The target is a UxaA family hydrolase from Variovorax, possibly a single domain of it: MKRSIRLAAEDNVAIAFEEIVPDDWVECASIALRASSLVPFGHKIALVDIPKGQPVFRYGVPIGFTLSDVPSGAHVHSHNLCTYFLDHQ

The starting design is a 66-residue minibinder: MKDFENMSAEEAAELIKDFRKRYKKSGDYEEESMEEIFNFALDIGEKKDSKELIKYAKEVLDEIRQ

The predicted pose of the binder on its target:
């Protein structure tokens, strides 16, 4: 079972604590979910289905919005997330 | 692993150092994975009001950029 960490309870993504490949079982807190795509170490994995245009929360803060429907267990990165983080430049 | 928000500042710092150690040990992962980890560390430093963690994360990000 692969490990991930959720930073805050309201987050809809977790941080991969090891490389995750499709069909891996991923643990986050007490929840188990099935990975649907490759998620590199340190990247975000969707904990729930996130419809197109919805915010992604990391540590309780909306960091951006999805560019497409993102199913649970999918990699969340620049291909499907547009970040707000002008403050992090 | 428990939710990060329930960790102390010291536990949080140990987690971030562990992330960096694992990344360096693997050696194969791309620069974007390192940037994700340390952008994540900046968020943590801001949320926990830790200037030390913010400074650490910025130093690592500067190292990654070149």

The target site combines nonpolar and aromatic side chains (Ile5, Leu7, Ile15, Phe17, Phe41, Tyr59) with basic ones (Arg3, Arg6, Lys44, Arg58). All structures and binding effects here are computed, not measured. Substituted residues always belong to the binder, and the residues they touch to the target.

What happens with Glu5 to Leu and Asp43 to Tyr, when the loop glutamate has no steady partner and the helix 2 aspartate grazes target Tyr59? Predicted binding is essentially unchanged, so the starting design stays. Leu5 meets target Ala8 while Tyr43 finds no lasting contact.

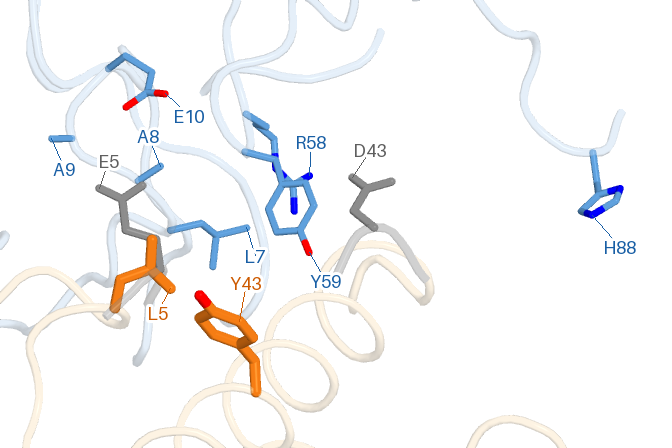
Glu5 to Leu and Asp43 to Tyr (old side chains gray, new orange) near target Ala8 and Tyr59 (blue). The close-ups each come from a single predicted structure, whose polar contacts are dashed; the discussion ignores those that don't recur across predictions.

How does Glu5 to Lys fare with Phe40 to Asn, which replaces a helix 2 ring resting on target Leu7? There is no clear predicted gain or loss, and neither is kept. This design cannot be placed reliably, so contacts offer no explanation.

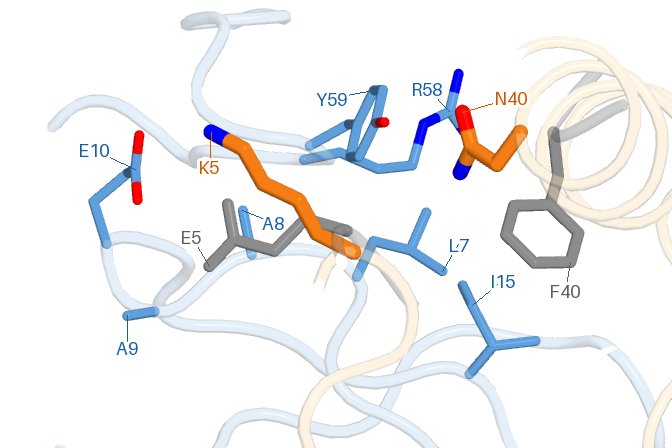
Glu5 to Lys and Phe40 to Asn, with target Leu7, Ala8 and Tyr59.

What if that ring on target Leu7 is removed by Phe40 to Ala alone? A predicted gain makes this the best design so far. Ala40 lies against target Tyr59, suggesting that a small side chain lets helix 2 settle differently.

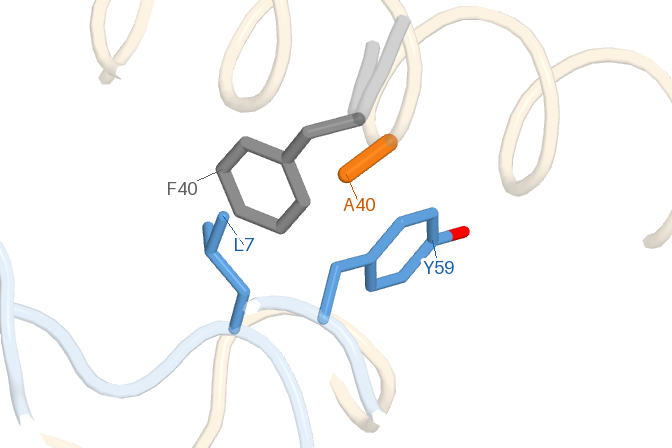
Phe40 to Ala near target Leu7 and Tyr59, with the earlier binder overlaid on the variant's pose.

Binder Asp3 forms a salt bridge with target Arg6, and Asp43 now hydrogen-bonds to Tyr59. What follows from Asp3 to Ser and Asp43 to Leu? The pair brings a predicted loss and is dropped. Ser3 hydrogen-bonds to Arg6 without pairing charges, and Leu43 touches Tyr59 without a hydrogen bond. Either change could be responsible.

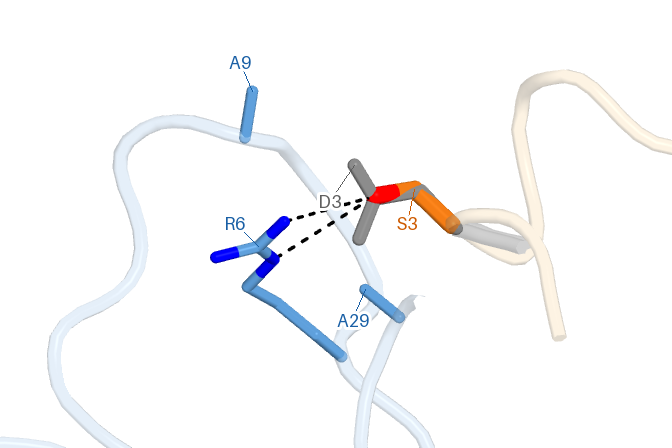
Asp3 to Ser beside target Arg6, Ala9 and Ala29.

Binder loop residue Glu30 touches target His43, Lys44, Arg58 and His77, while Ile37 in helix 2 meets Ile15. What does shortening both, Glu30 to Asp and Ile37 to Val, do? It yields a predicted gain, and both carry forward. Asp30 keeps the Lys44 salt bridge, gives up the one to Arg58 and adds a backbone hydrogen bond with His43. Val37 still reaches Ile15. The shorter pair may allow a closer fit.

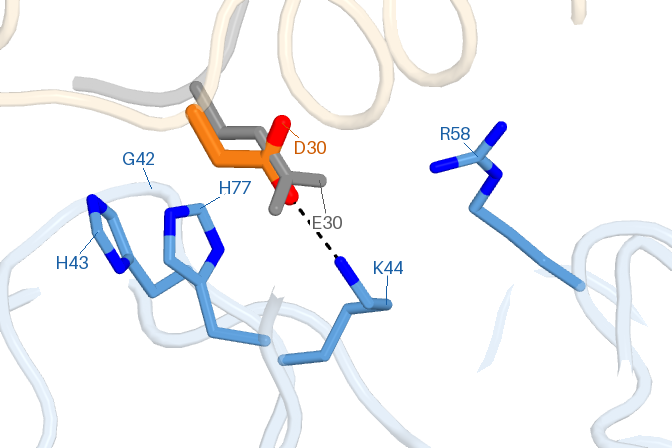
Glu30 to Asp among target His43, Lys44, Arg58 and His77.

What about Asp18 to Val and Ser33 to Asp, when Asp18 in helix 1 pairs with target Arg3, and Ser33 in helix 2 touches Ile15 and hydrogen-bonds to Arg58? The result is a predicted gain, and both are kept. Val18 trades its salt bridge for contact with target Phe17, while Asp33 forms salt bridges with both Lys44 and Arg58. Each plausibly suits its surroundings, one nonpolar and the other positively charged.

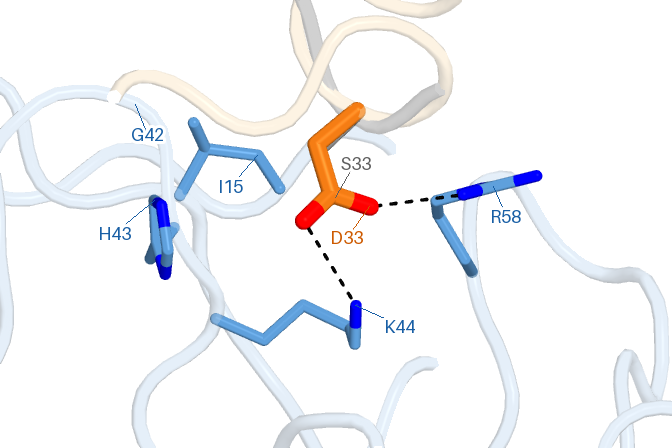
Ser33 to Asp with target Ile15, Lys44 and Arg58.

Binder loop residue Met7 brushes target Ile5, and Val37 sits against Ile15. How do Met7 to Thr and Val37 to Thr turn out? A large predicted loss rules them out. Thr7 has no steady partner, Thr37 only grazes Leu7 and Ile15, and binder Met1 and Glu5 lose hydrogen bonds. A hydroxyl may suit the nonpolar patch poorly, or Met7 may support the N-terminal loop.

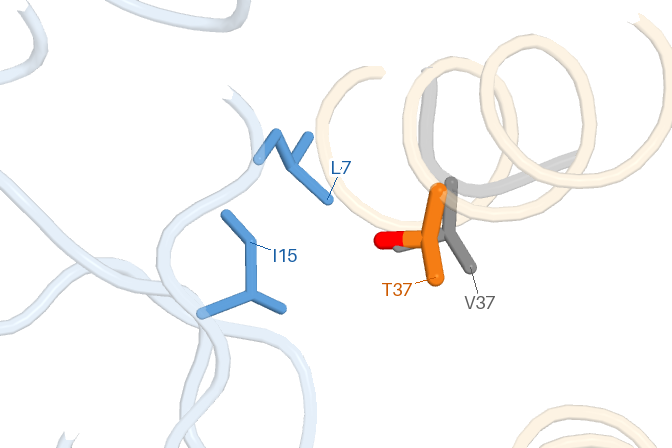
Val37 to Thr facing target Leu7 and Ile15.

What comes of Lys2 to Arg and Glu5 to Asp? Lys2 skims target Ala29, while Glu5 now touches Ala8 and hydrogen-bonds to the backbones of Leu7 and Ala9. Although charges are preserved, the predicted loss is large and neither stays. Arg2 still skims Ala29, but Asp5 merely brushes Leu7, and binder Asp30 loses backbone hydrogen bonds. Aspartate may be too short to secure the loop.

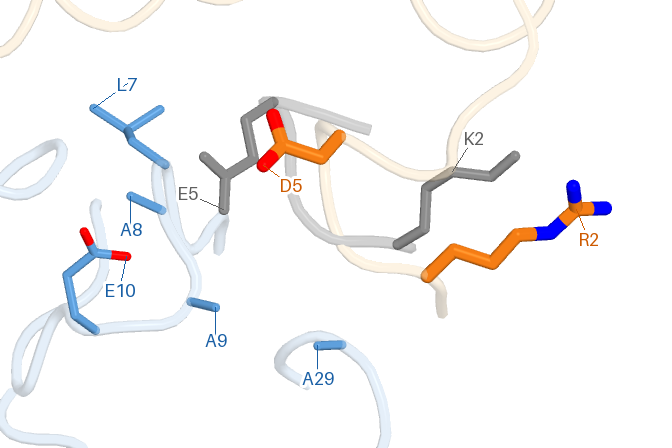
Glu5 to Asp and Lys2 to Arg near target Leu7, Ala9 and Ala29.

Binder Arg22 in helix 1 touches target Phe17 and Phe41, hydrogen-bonds to the Phe17 backbone and lies near the like-charged Arg3. Glu32 in helix 2 grazes Arg58. What do Arg22 to Lys and Glu32 to Asp bring? They give a predicted gain and join the best design so far. Lys22 keeps the hydrogen bond and Phe41 contact, while Asp32 approaches another acid, target Asp87. These contacts do not explain the gain.

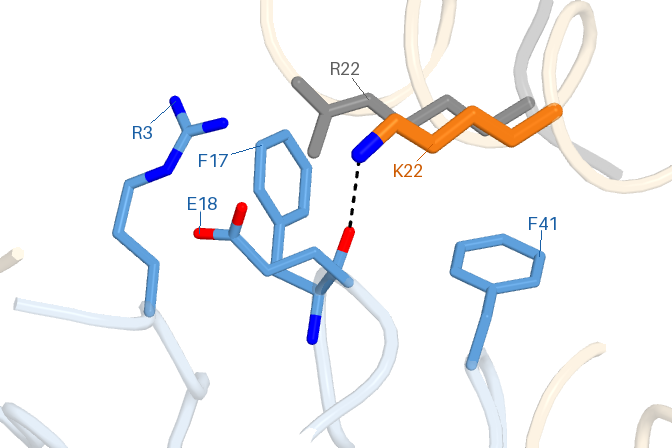
Arg22 to Lys with target Arg3, Phe17 and Phe41.

What is the effect of Asp3 to Glu, Asp32 to Leu and Glu36 to Lys? Asp3 pairs with target Arg6, Asp32 is near Asp87, and Glu36 in helix 2 lies against Leu7, Arg58 and Tyr59. The design is set aside with a large predicted loss. No reliable pose emerges, so repulsion between Lys36 and target Arg58 is only a possibility.

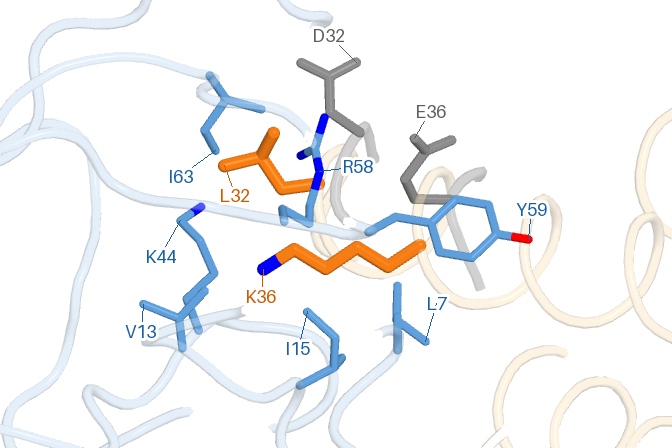
Glu36 to Lys and Asp32 to Leu, overlaid on the earlier pose, near target Leu7, Arg58 and Tyr59.

Binder loop residue Phe4 touches target Ile5 and Leu7, Lys22 bonds to the Phe17 backbone, and Asp33 bridges Lys44 and Arg58. How do Phe4 to Leu, Lys22 to His and Asp33 to Ala fare? Together they cause a predicted loss and are discarded. Leu4 preserves its contacts, so the likelier causes are the missing hydrogen bond at His22 and the missing salt bridges at Ala33.

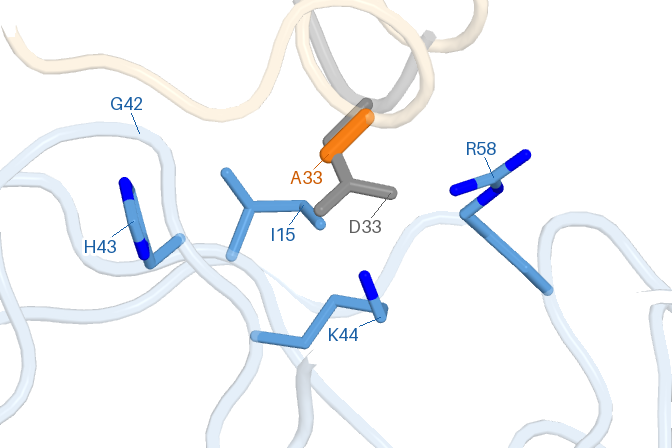
Asp33 to Ala beside target Ile15, Lys44 and Arg58.

What happens with Leu15 to Phe and Asp43 to Ala, given that Leu15 in helix 1 meets target Ile5 and Phe17, and Asp43 hydrogen-bonds to Tyr59? A large predicted loss follows, and neither is retained. Phe15 keeps both partners, but binder Phe19 loses Ile5, and Ala43 hardly reaches Tyr59. Crowding, the lost hydrogen bond or both may be to blame.

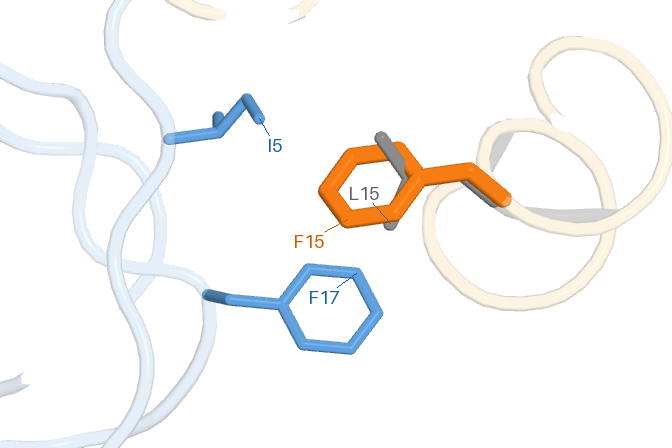
Leu15 to Phe against target Ile5 and Phe17.

And Leu15 to Val with Phe19 to Met, where the neighboring Phe19 touches target Ile5, Ile15, Phe17 and Phe41? This pair earns a predicted gain and is carried forward. Val15 only grazes Ile5 and Phe17, and Met19 contacts just those two. However, binder Asp32, Met34 and Val37 pick up target His88, Gly42 and Leu7, respectively. Less bulk on helix 1 may let helix 2 sit closer.

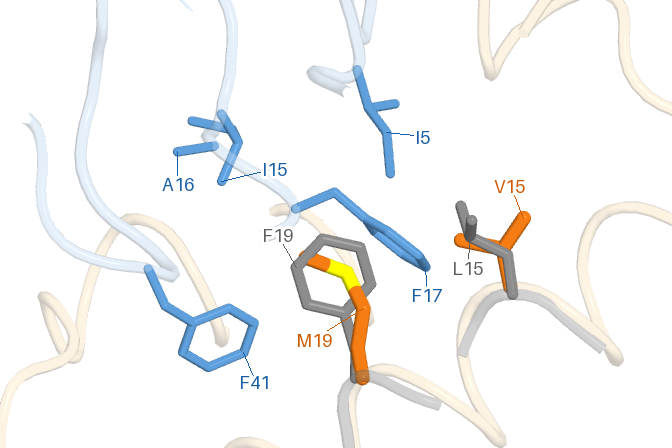
Phe19 to Met and Leu15 to Val with target Ile5, Ile15, Phe17 and Phe41.

Binder Lys22 still bonds to the target Phe17 backbone, and Asp32 now hydrogen-bonds to His88. What results from Lys22 to Trp and Asp32 to Val? The predicted loss is large, leaving the best design so far unchanged. Trp22 touches Phe41 and Val32 touches His88, but both hydrogen bonds vanish. Binder Tyr23 and Tyr29 also lose Phe41, perhaps displaced by the bulky indole.

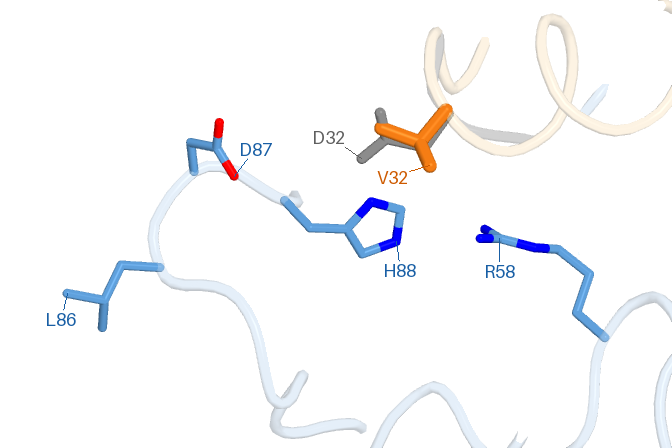
Asp32 to Val near target Arg58, Asp87 and His88.

How does a design with Phe4 to Leu, Glu31 to Lys and Glu36 to Met compare? Phe4 meets target Ile5 and Leu7, Glu31 in helix 2 brushes His88, and Glu36 rests on Leu7, Arg58 and Tyr59. It shows a predicted gain, and all three stay. Leu4 and Met36 keep the same partners, Lys31 has no steady one, and binder Val15 and Met19 gain Ile5 and Phe41, respectively. Methionine may suit this partly nonpolar spot better than glutamate, though its effect is not isolated.

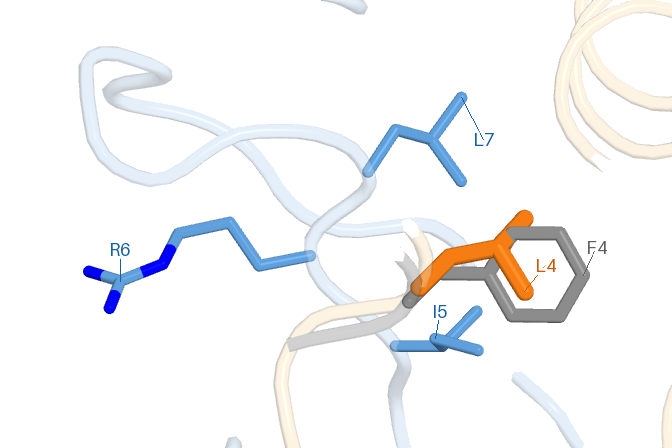
Phe4 to Leu alongside target Ile5, Arg6 and Leu7.

What does Lys22 to Tyr do alone, where the lysine touches target Phe41 and bonds to the Phe17 backbone near Arg3? It produces a large predicted loss and is rejected. Tyr22 touches Phe41, but the hydrogen bond disappears and binder Tyr23 loses Phe41. Those contacts apparently outweigh any relief of charge repulsion.

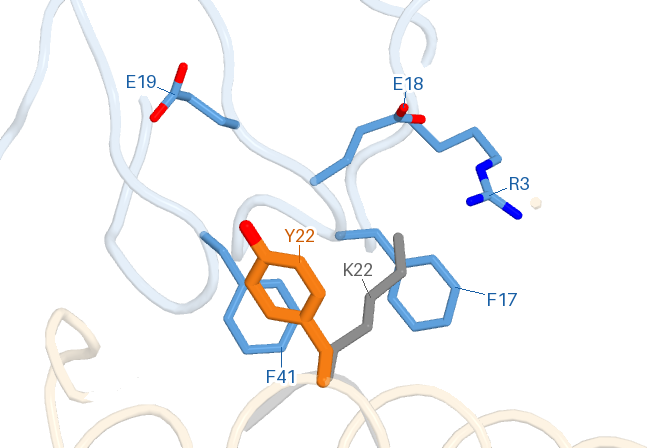
Lys22 to Tyr among target Arg3, Phe17 and Phe41.

Binder Leu4 lies on target Ile5 and Leu7, and loop residue Tyr29 on Phe41. What follows from Leu4 to Phe and Tyr29 to Phe? The outcome is a predicted loss, so neither is adopted. Both keep their partners, but binder Val15 loses Ile5. That contact appeared in the design that brought in Leu4, hinting that leucine fits better, although the missing tyrosine hydroxyl could also matter.

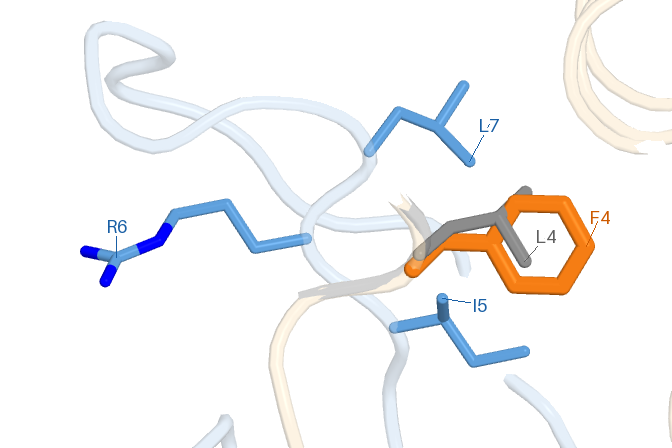
Leu4 to Phe beside target Ile5, Arg6 and Leu7.

The best design overall, with a large predicted gain over the start, is the one completed by Leu4, Lys31 and Met36: MKDLENMSAEEAAEVIKVMRKKYKKSGDYDKDDMEMVFNAALDIGEKKDSKELIKYAKEVLDEIRQ

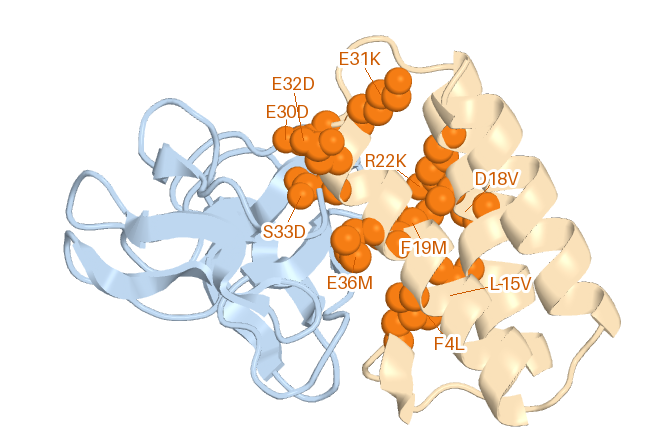
The final complex, with the target pale blue, the binder pale orange and side chains that differ from the start as orange spheres.

The predictions favor modest nonpolar side chains against this target's hydrophobic surface: binder Leu4, Val15, Val18 and Met19 across target Ile5, Leu7, Phe17 and Phe41, and binder Met36, Val37 and Ala40 across Leu7, Ile15 and Tyr59. Of these, only Ala40 is tested alone. They also favor well-placed polar groups: binder Asp3, Asp30 and Asp33 facing target Arg6, Lys44 and Arg58, Asp43 bonding to Tyr59, and the long side chains of Glu5 and Lys22 reaching the target backbone.

The clearest thing to avoid is a ring at binder position 22, along with phenylalanine at 40. Less certainly, because the substitutions come in groups, the predictions disfavor extra bulk at 4 or 15, a shorter acid at 5, a positive charge at 36, a hydroxyl at 37, and removal of the acids at 3, 33 or 43.